# Mutations in a minibinder against a Pseudomonas aeruginosa FecR domain-containing protein

The starting design was a 64-residue minibinder modelled along the edge of a β-sheet in its target, a FecR domain-containing protein from Pseudomonas aeruginosa. All structures and binding outcomes here were computed rather than measured.

Target sequence: TTSQHARPLAEDTGIPQIALRAGQVESYVLKRKSDHDRFQVLTPVGVLGVRGTHFRARTEDGQALTEVLDGRVAVNRELTSDDLPLNGRRPARKAAQAEPDEDVLVDARRGLKVKPQGELTPVDLLPAPQLRGQGGEHGESPVWKLYLAPLHGAKRYRAQVASDPDFLRIQQERFSSTPEVSFSGLKAAFYHVRLSAFDNDGLEGETSVYDILYYPRGGSAR

Starting design: DDDDDLTVYLKISFNEDISVNLKIRFSPDDVKAEPVSPDGGVKLSSDIVDKLKAIIPFNKELEI

Here is the predicted structure of the unmutated complex.
Amino acid sequence: TTSQHARPLAEDTGIPQIALRAGQVESYVLKRKSDHDRFQVLTPVGVLGVRGTHFRARTEDGQALTEVLDGRVAVNRELTSDDLPLNGRRPARKAAQAEPDEDVLVDARRGLKVKPQGELTPVDLLPAPQLRGQGGEHGESPVWKLYLAPLHGAKRYRAQVASDPDFLRIQQERFSSTPEVSFSGLKAAFYHVRLSAFDNDGLEGETSVYDILYYPRGGSAR
Amino acid sequence: DDDDDLTVYLKISFNEDISVNLKIRFSPDDVKAEPVSPDGGVKLSSDIVDKLKAIIPFNKELEI
């Protein structure tokens, strides 16, 4: 059948929806077995229908970027953040359905840069960076350095240090254009470290996680 | 307690260096969110709550 039918407005569906007008979300959906398609993220350039447990979405420079780490995201440009009902009121509706679109599926380990027009072609995400070693400086202002294996195609690396395994409380976050990331001011403790890299399109790739005992004065792990 | 509710953990980063972690429960009539911290509550200022609602609006009335 054709997609000429007007789709229900977001208010009509009862589907949990958020609009992402700017910024980024990283989501872990706690799925129930009977309910794979109940979450949507509306961006200025399209809607992301989430069928998974782990994904990212970012609205930036008139575009949206999504990376799927587990599950699947369906992308459609018929609805945008302008279509989200607020307080029971319907937003002004554009004639956004001049030509119907089919969903573009972004499977796990793939990402998509969503532009207002043009083809939507998912690409493979960069693989997770590999930690090669750690080092640093001791003394009154210790520095913890992480050395990563260089990744072909990586424009930038991200390292997050957290005290909890779900990275809900990030102690420090650093970005580096080289495969070396430095942290300062961390106490000696057991940390969870999450690493990722960005490609030339700005898509953040897969993550690796390491559990590391940090001793700024040369102590050993237990 | 209802099978129709959806619980989502969101890490939300604004373009302005504001980052929050929320546990969000979508119910048929409302959306309830609470800040998440492993070691105790992070309080959200009213300024952060206002920015959250403006940048990442929900399709139902949000309670934080």

Binder strand 1 paired with target Q24–L30, while binder I55–N59 ran alongside target Q17–R21. Binder F26 rested against target P16, I18 and F39, and a binder loop reached target L168 and R169. This design was the first baseline.

## Trial 1: D2R, L10Y and I12M

The combined change was predicted to hurt binding severely, and no reliable complex emerged. Binder D2 had made no lasting contact, whereas L10 and I12 had lain against target S27 and V25. Larger or longer side chains may have crowded the paired strands, although the mutations were not separated.

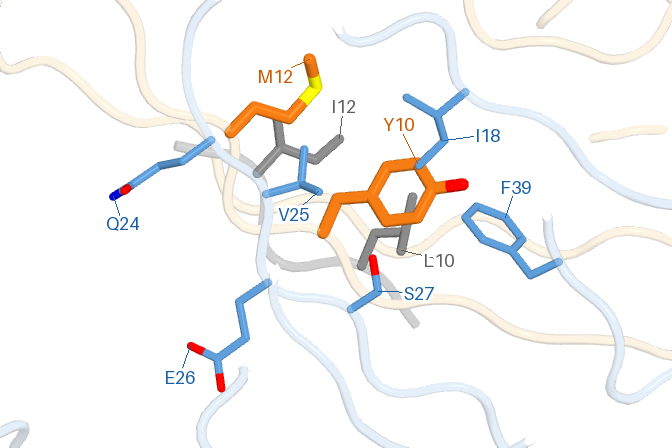
L10Y and I12M near target V25 and S27, with old side chains gray, new ones orange and target residues blue. Throughout, dashed lines are the polar contacts of just the one model drawn; only those that persist from model to model count as bonds in the text.

## Trial 2: L10Q

The predicted interaction between the target and the L10Q variant suffered. Glutamine stayed against target S27 and hydrogen-bonded to it, but binder N59 lost a hydrogen bond to the target Q17 backbone. The new polar contact apparently did not compensate for removing a hydrophobic side chain.

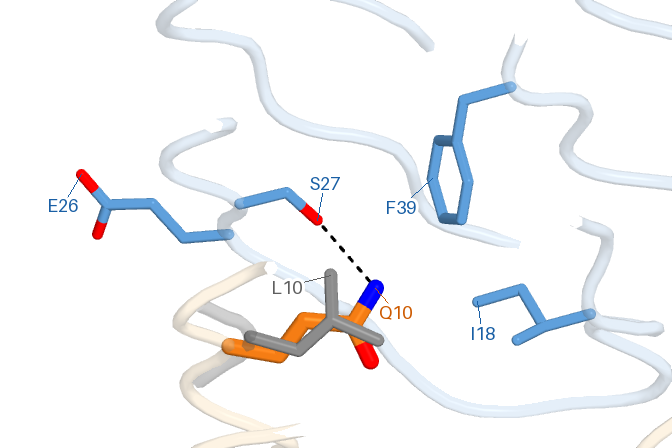
L10Q with target I18, S27 and F39.

## Trial 3: K60R

With K60R, the binder was expected to track the baseline closely. The loop lysine had only grazed target G14, whereas arginine hydrogen-bonded to its backbone. Such a peripheral bond may offer little over contact with water.

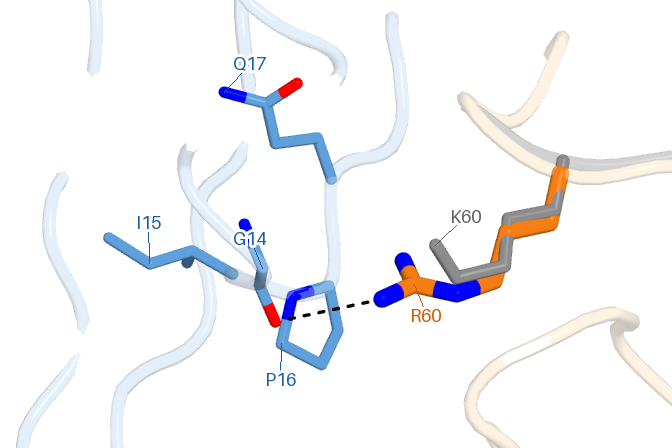
K60R beside target G14–Q17.

## Trial 4: D5N

The D5N change weakened predicted binding. Neither aspartate nor asparagine at this strand 1 position made persistent contact with the target, so the contacts left the loss unexplained.

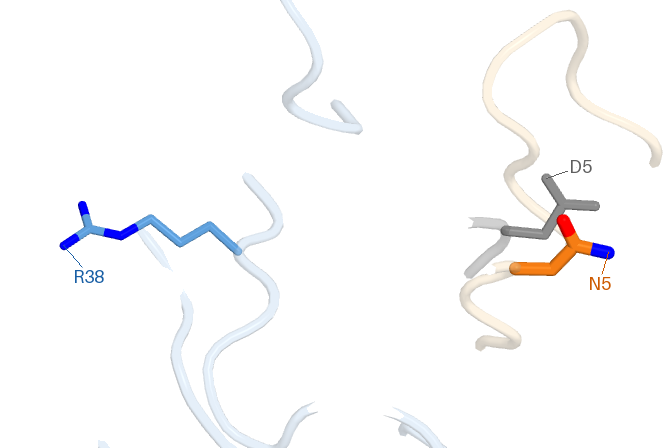
D5N with target R38.

## Trial 5: D4V, F14E and A54S

The modelled interaction suffered in this triple variant. Binder V4 settled against target F39, E14 lost phenylalanine's faint contact with target G23, and S54 lacked alanine's backbone hydrogen bond to target R21. Strand 1 also slipped out of register, pairing binder T7 with target E26 instead of L30. No single mutation could be held responsible.

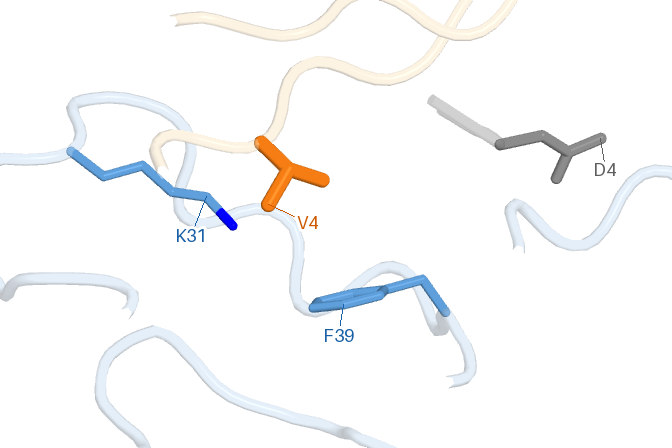
D4V near target K31 and F39, with the old binder laid onto the new pose.

## Trial 6: L6M, V36N and D39L

Carrying these mutations, the binder was predicted to underperform the baseline. Methionine preserved binder L6's contacts with target P16 and F39. In the binder loop, however, N36 largely gave up valine's packing against target L168, and L39 could not form aspartate's salt bridge with target R169. The loop losses offered the likeliest explanation.

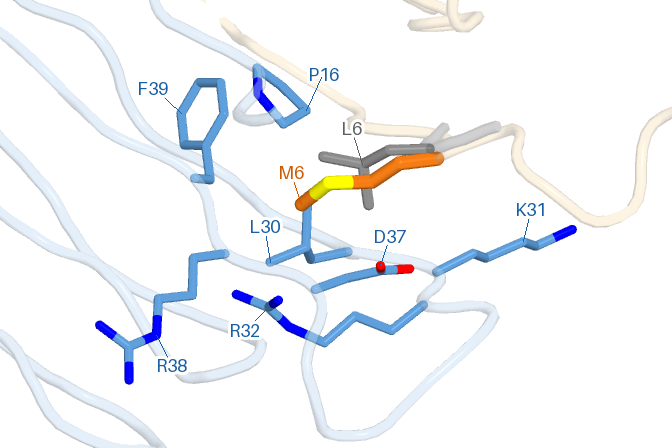
L6M with target P16, K31 and F39.

## Trial 7: P57G

The P57G change helped predicted binding and became the baseline. In strand 4, glycine kept the backbone hydrogen bond with target A19 but surrendered proline's packing against target A19, R21 and L86. Binder L10 now reached target I18, and binder K53 replaced A54 in bonding to target R21. Removing the rigid proline ring may have let the binder seat better.

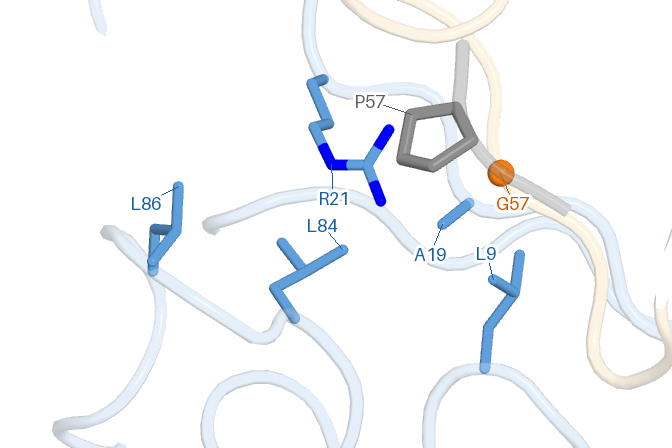
P57G with target A19, R21 and L86.

## Trial 8: S37T

The computed interaction was essentially unaffected by S37T. The loop serine had brushed target R169, and threonine brushed target L168 instead, suggesting that the added methyl group found little to grip.

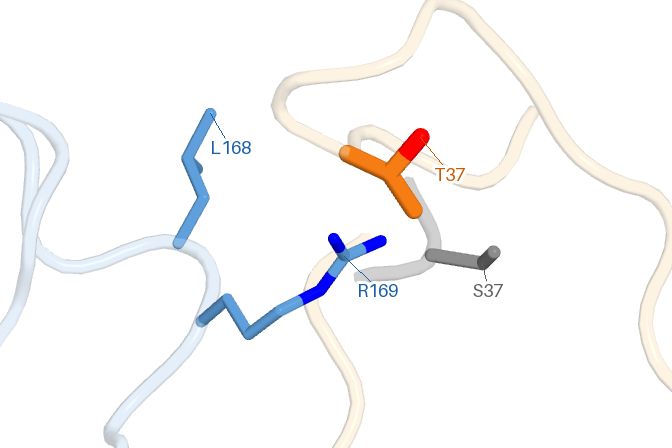
S37T beside target L168 and R169.

## Trial 9: V8N, F26L and I55L

With these mutations, the binder was expected to fall far below the baseline, and it could not be placed reliably. Binder V8 had contacted target V29 and F39, F26 had covered target P16 and I18, and I55 had met target R21 and A22. Making position 8 polar while shrinking position 26 plausibly undermined the hydrophobic center of the interface.

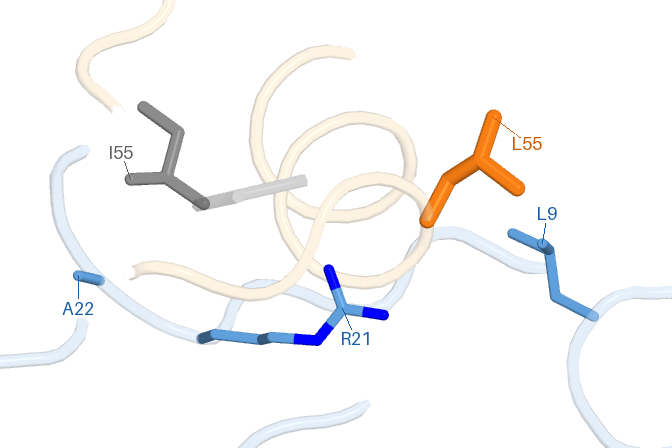
I55L near target R21 and A22, with the variant laid onto the earlier design's pose.

## Trial 10: F26N

The F26N change sharply reduced predicted binding. Asparagine in strand 2 still met target P16 but no longer reached target I18. Like the leucine in trial 9, it lacked the broad aromatic ring that seemed to suit this nonpolar patch.

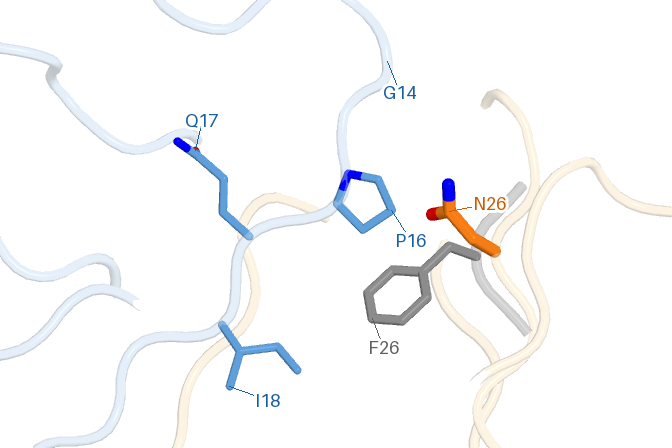
F26N with target P16 and I18.

## Trial 11: K32E

The modelled interaction was unaffected by K32E. Neither side chain at this strand 3 position engaged the target consistently, which probably explained why reversing the charge was tolerated.

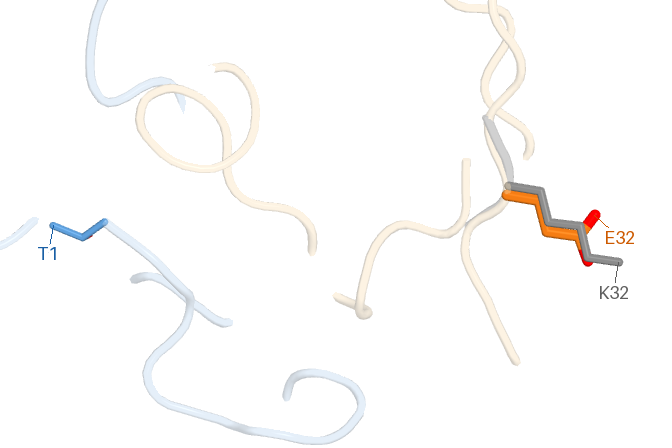
K32E with target T1.

## Trial 12: D5M, K23R and I56S

This variant was predicted to underperform the baseline by a wide margin. Binder M5 gained a backbone hydrogen bond to target R32, but R23 lost lysine's packing against target L30. Binder S56 exchanged isoleucine's contact with target I18 for a backbone bond to target R21. The pose shifted, also separating binder L10 from target I18. Lost nonpolar packing may have outweighed the new bonds and salt bridges.

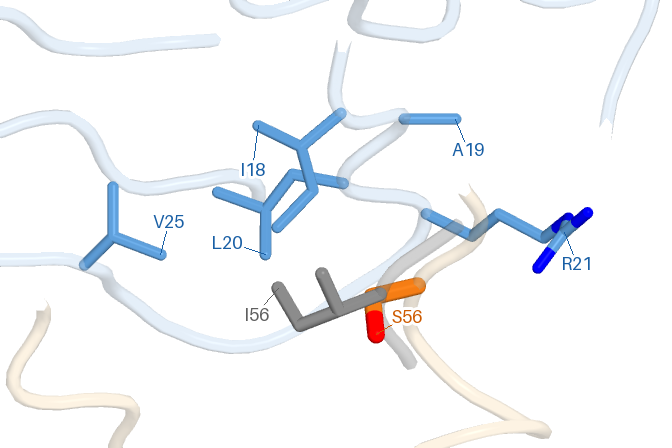
I56S with target I18, L20 and R21.

## Trial 13: N59R

The N59R change was neutral for predicted binding. The loop asparagine had hydrogen-bonded to the backbones of target I15 and Q17, whereas arginine only skimmed target D12 and Q17. Some strand 1 packing also disappeared, and the contacts did not explain why these losses were tolerated.

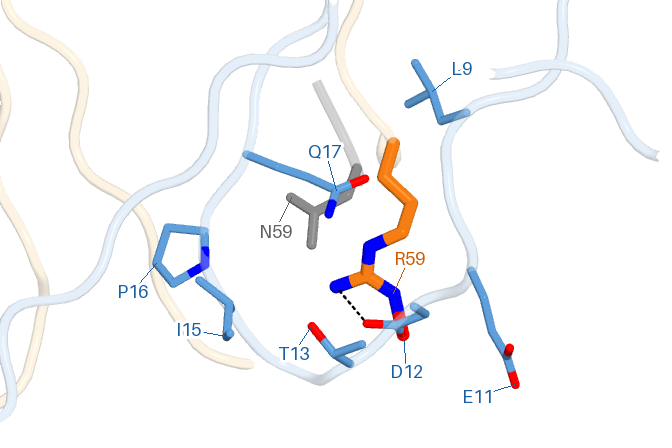
N59R with target D12, I15 and Q17.

## Trial 14: D30N

The computed interaction with the D30N variant was about unchanged. This strand 3 position had no stable target contact before or after. The pose nevertheless moved, with binder K11 gaining a salt bridge to target E173 and binder F14 leaving target A22 and G23, changes that may have offset each other.

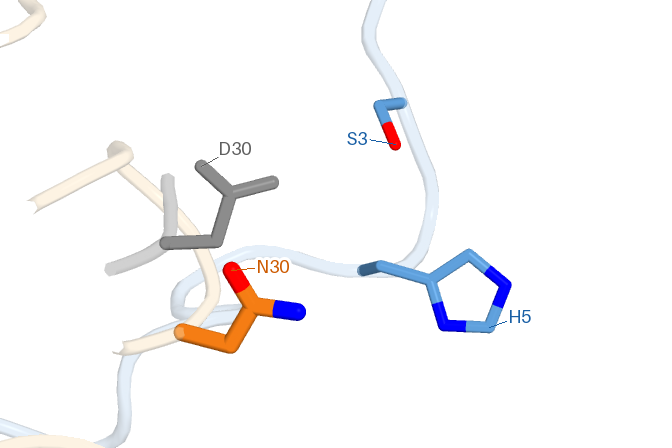
D30N with target S3 and H5.

## Trial 15: D5L, Y9M and G57S

With these mutations, the binder was predicted to outbind the baseline, and all three were carried forward. Where aspartate had grazed target K31, binder L5 lay against target P16 and paired with the target K33 backbone, extending the strand pairing. Binder M9 kept its backbone bond to target Y28 and contact with target L30, but shed tyrosine's packing on target Y28 and L168. Binder S57 retained the bond to target A19, added one to target R21 and contacted target L86. Either position 5 or 57 could have supplied the gain, but no mutation was tested alone.

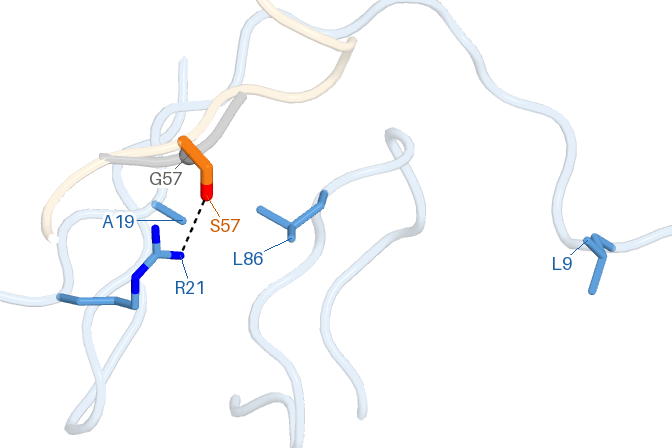
G57S with target A19, R21 and L86.

## Trial 16: K11R, K60R and L62V

The predicted interaction was essentially unaffected in this variant. Binder R11 added a salt bridge with target E26 and backbone contacts at target D166 and F167, but remained near the like-charged target R194. Binder R60 formed a salt bridge with target D12, and position 62 stayed unengaged. Packing lost by binder F14, F26 and V36 may have cancelled these gains.

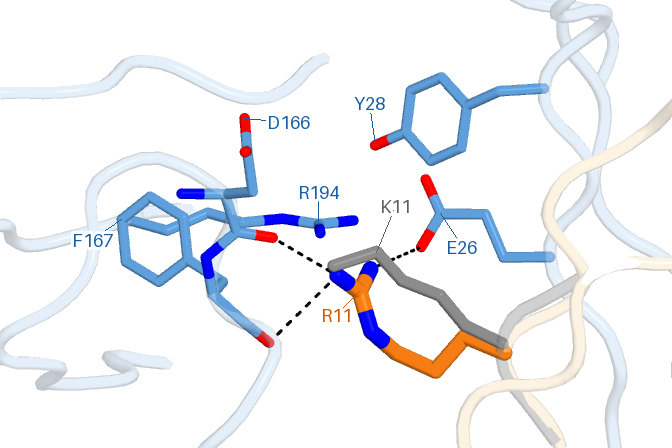
K11R with target E26, D166, F167 and R194.

## What the target wants from a binder

The best design, from trial 15, differed from the start by D5L, Y9M and P57S. Its interface was modelled with confidence, and its predicted binding was far better than the starting design's.

Final design: DDDDLLTVMLKISFNEDISVNLKIRFSPDDVKAEPVSPDGGVKLSSDIVDKLKAIISFNKELEI

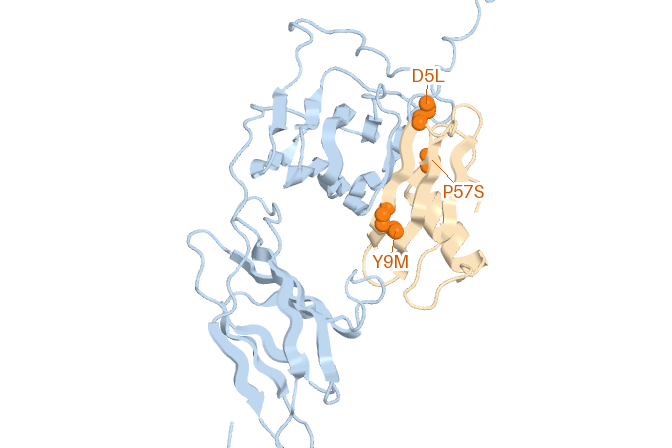
The final complex, with the target pale blue, the binder pale orange and side chains differing from the start as orange spheres.

The predictions favored backbone pairing with both target segments, Q24–K33 and Q17–R21, supported by nonpolar packing over target P16, I18, V25, V29 and F39. The clearest side-chain preferences were phenylalanine at binder position 26, leucine at 10, and a small residue other than proline at 57. Evidence from combined mutations also favored hydrophobic L5, V8, I12 and I56, along with V36 and acidic D39 facing target L168 and R169.

The predictions argued against polar replacements in the hydrophobic center and, less certainly, against crowding strand 1 or disturbing its register. Added hydrogen bonds and salt bridges at the periphery did not by themselves improve predicted binding.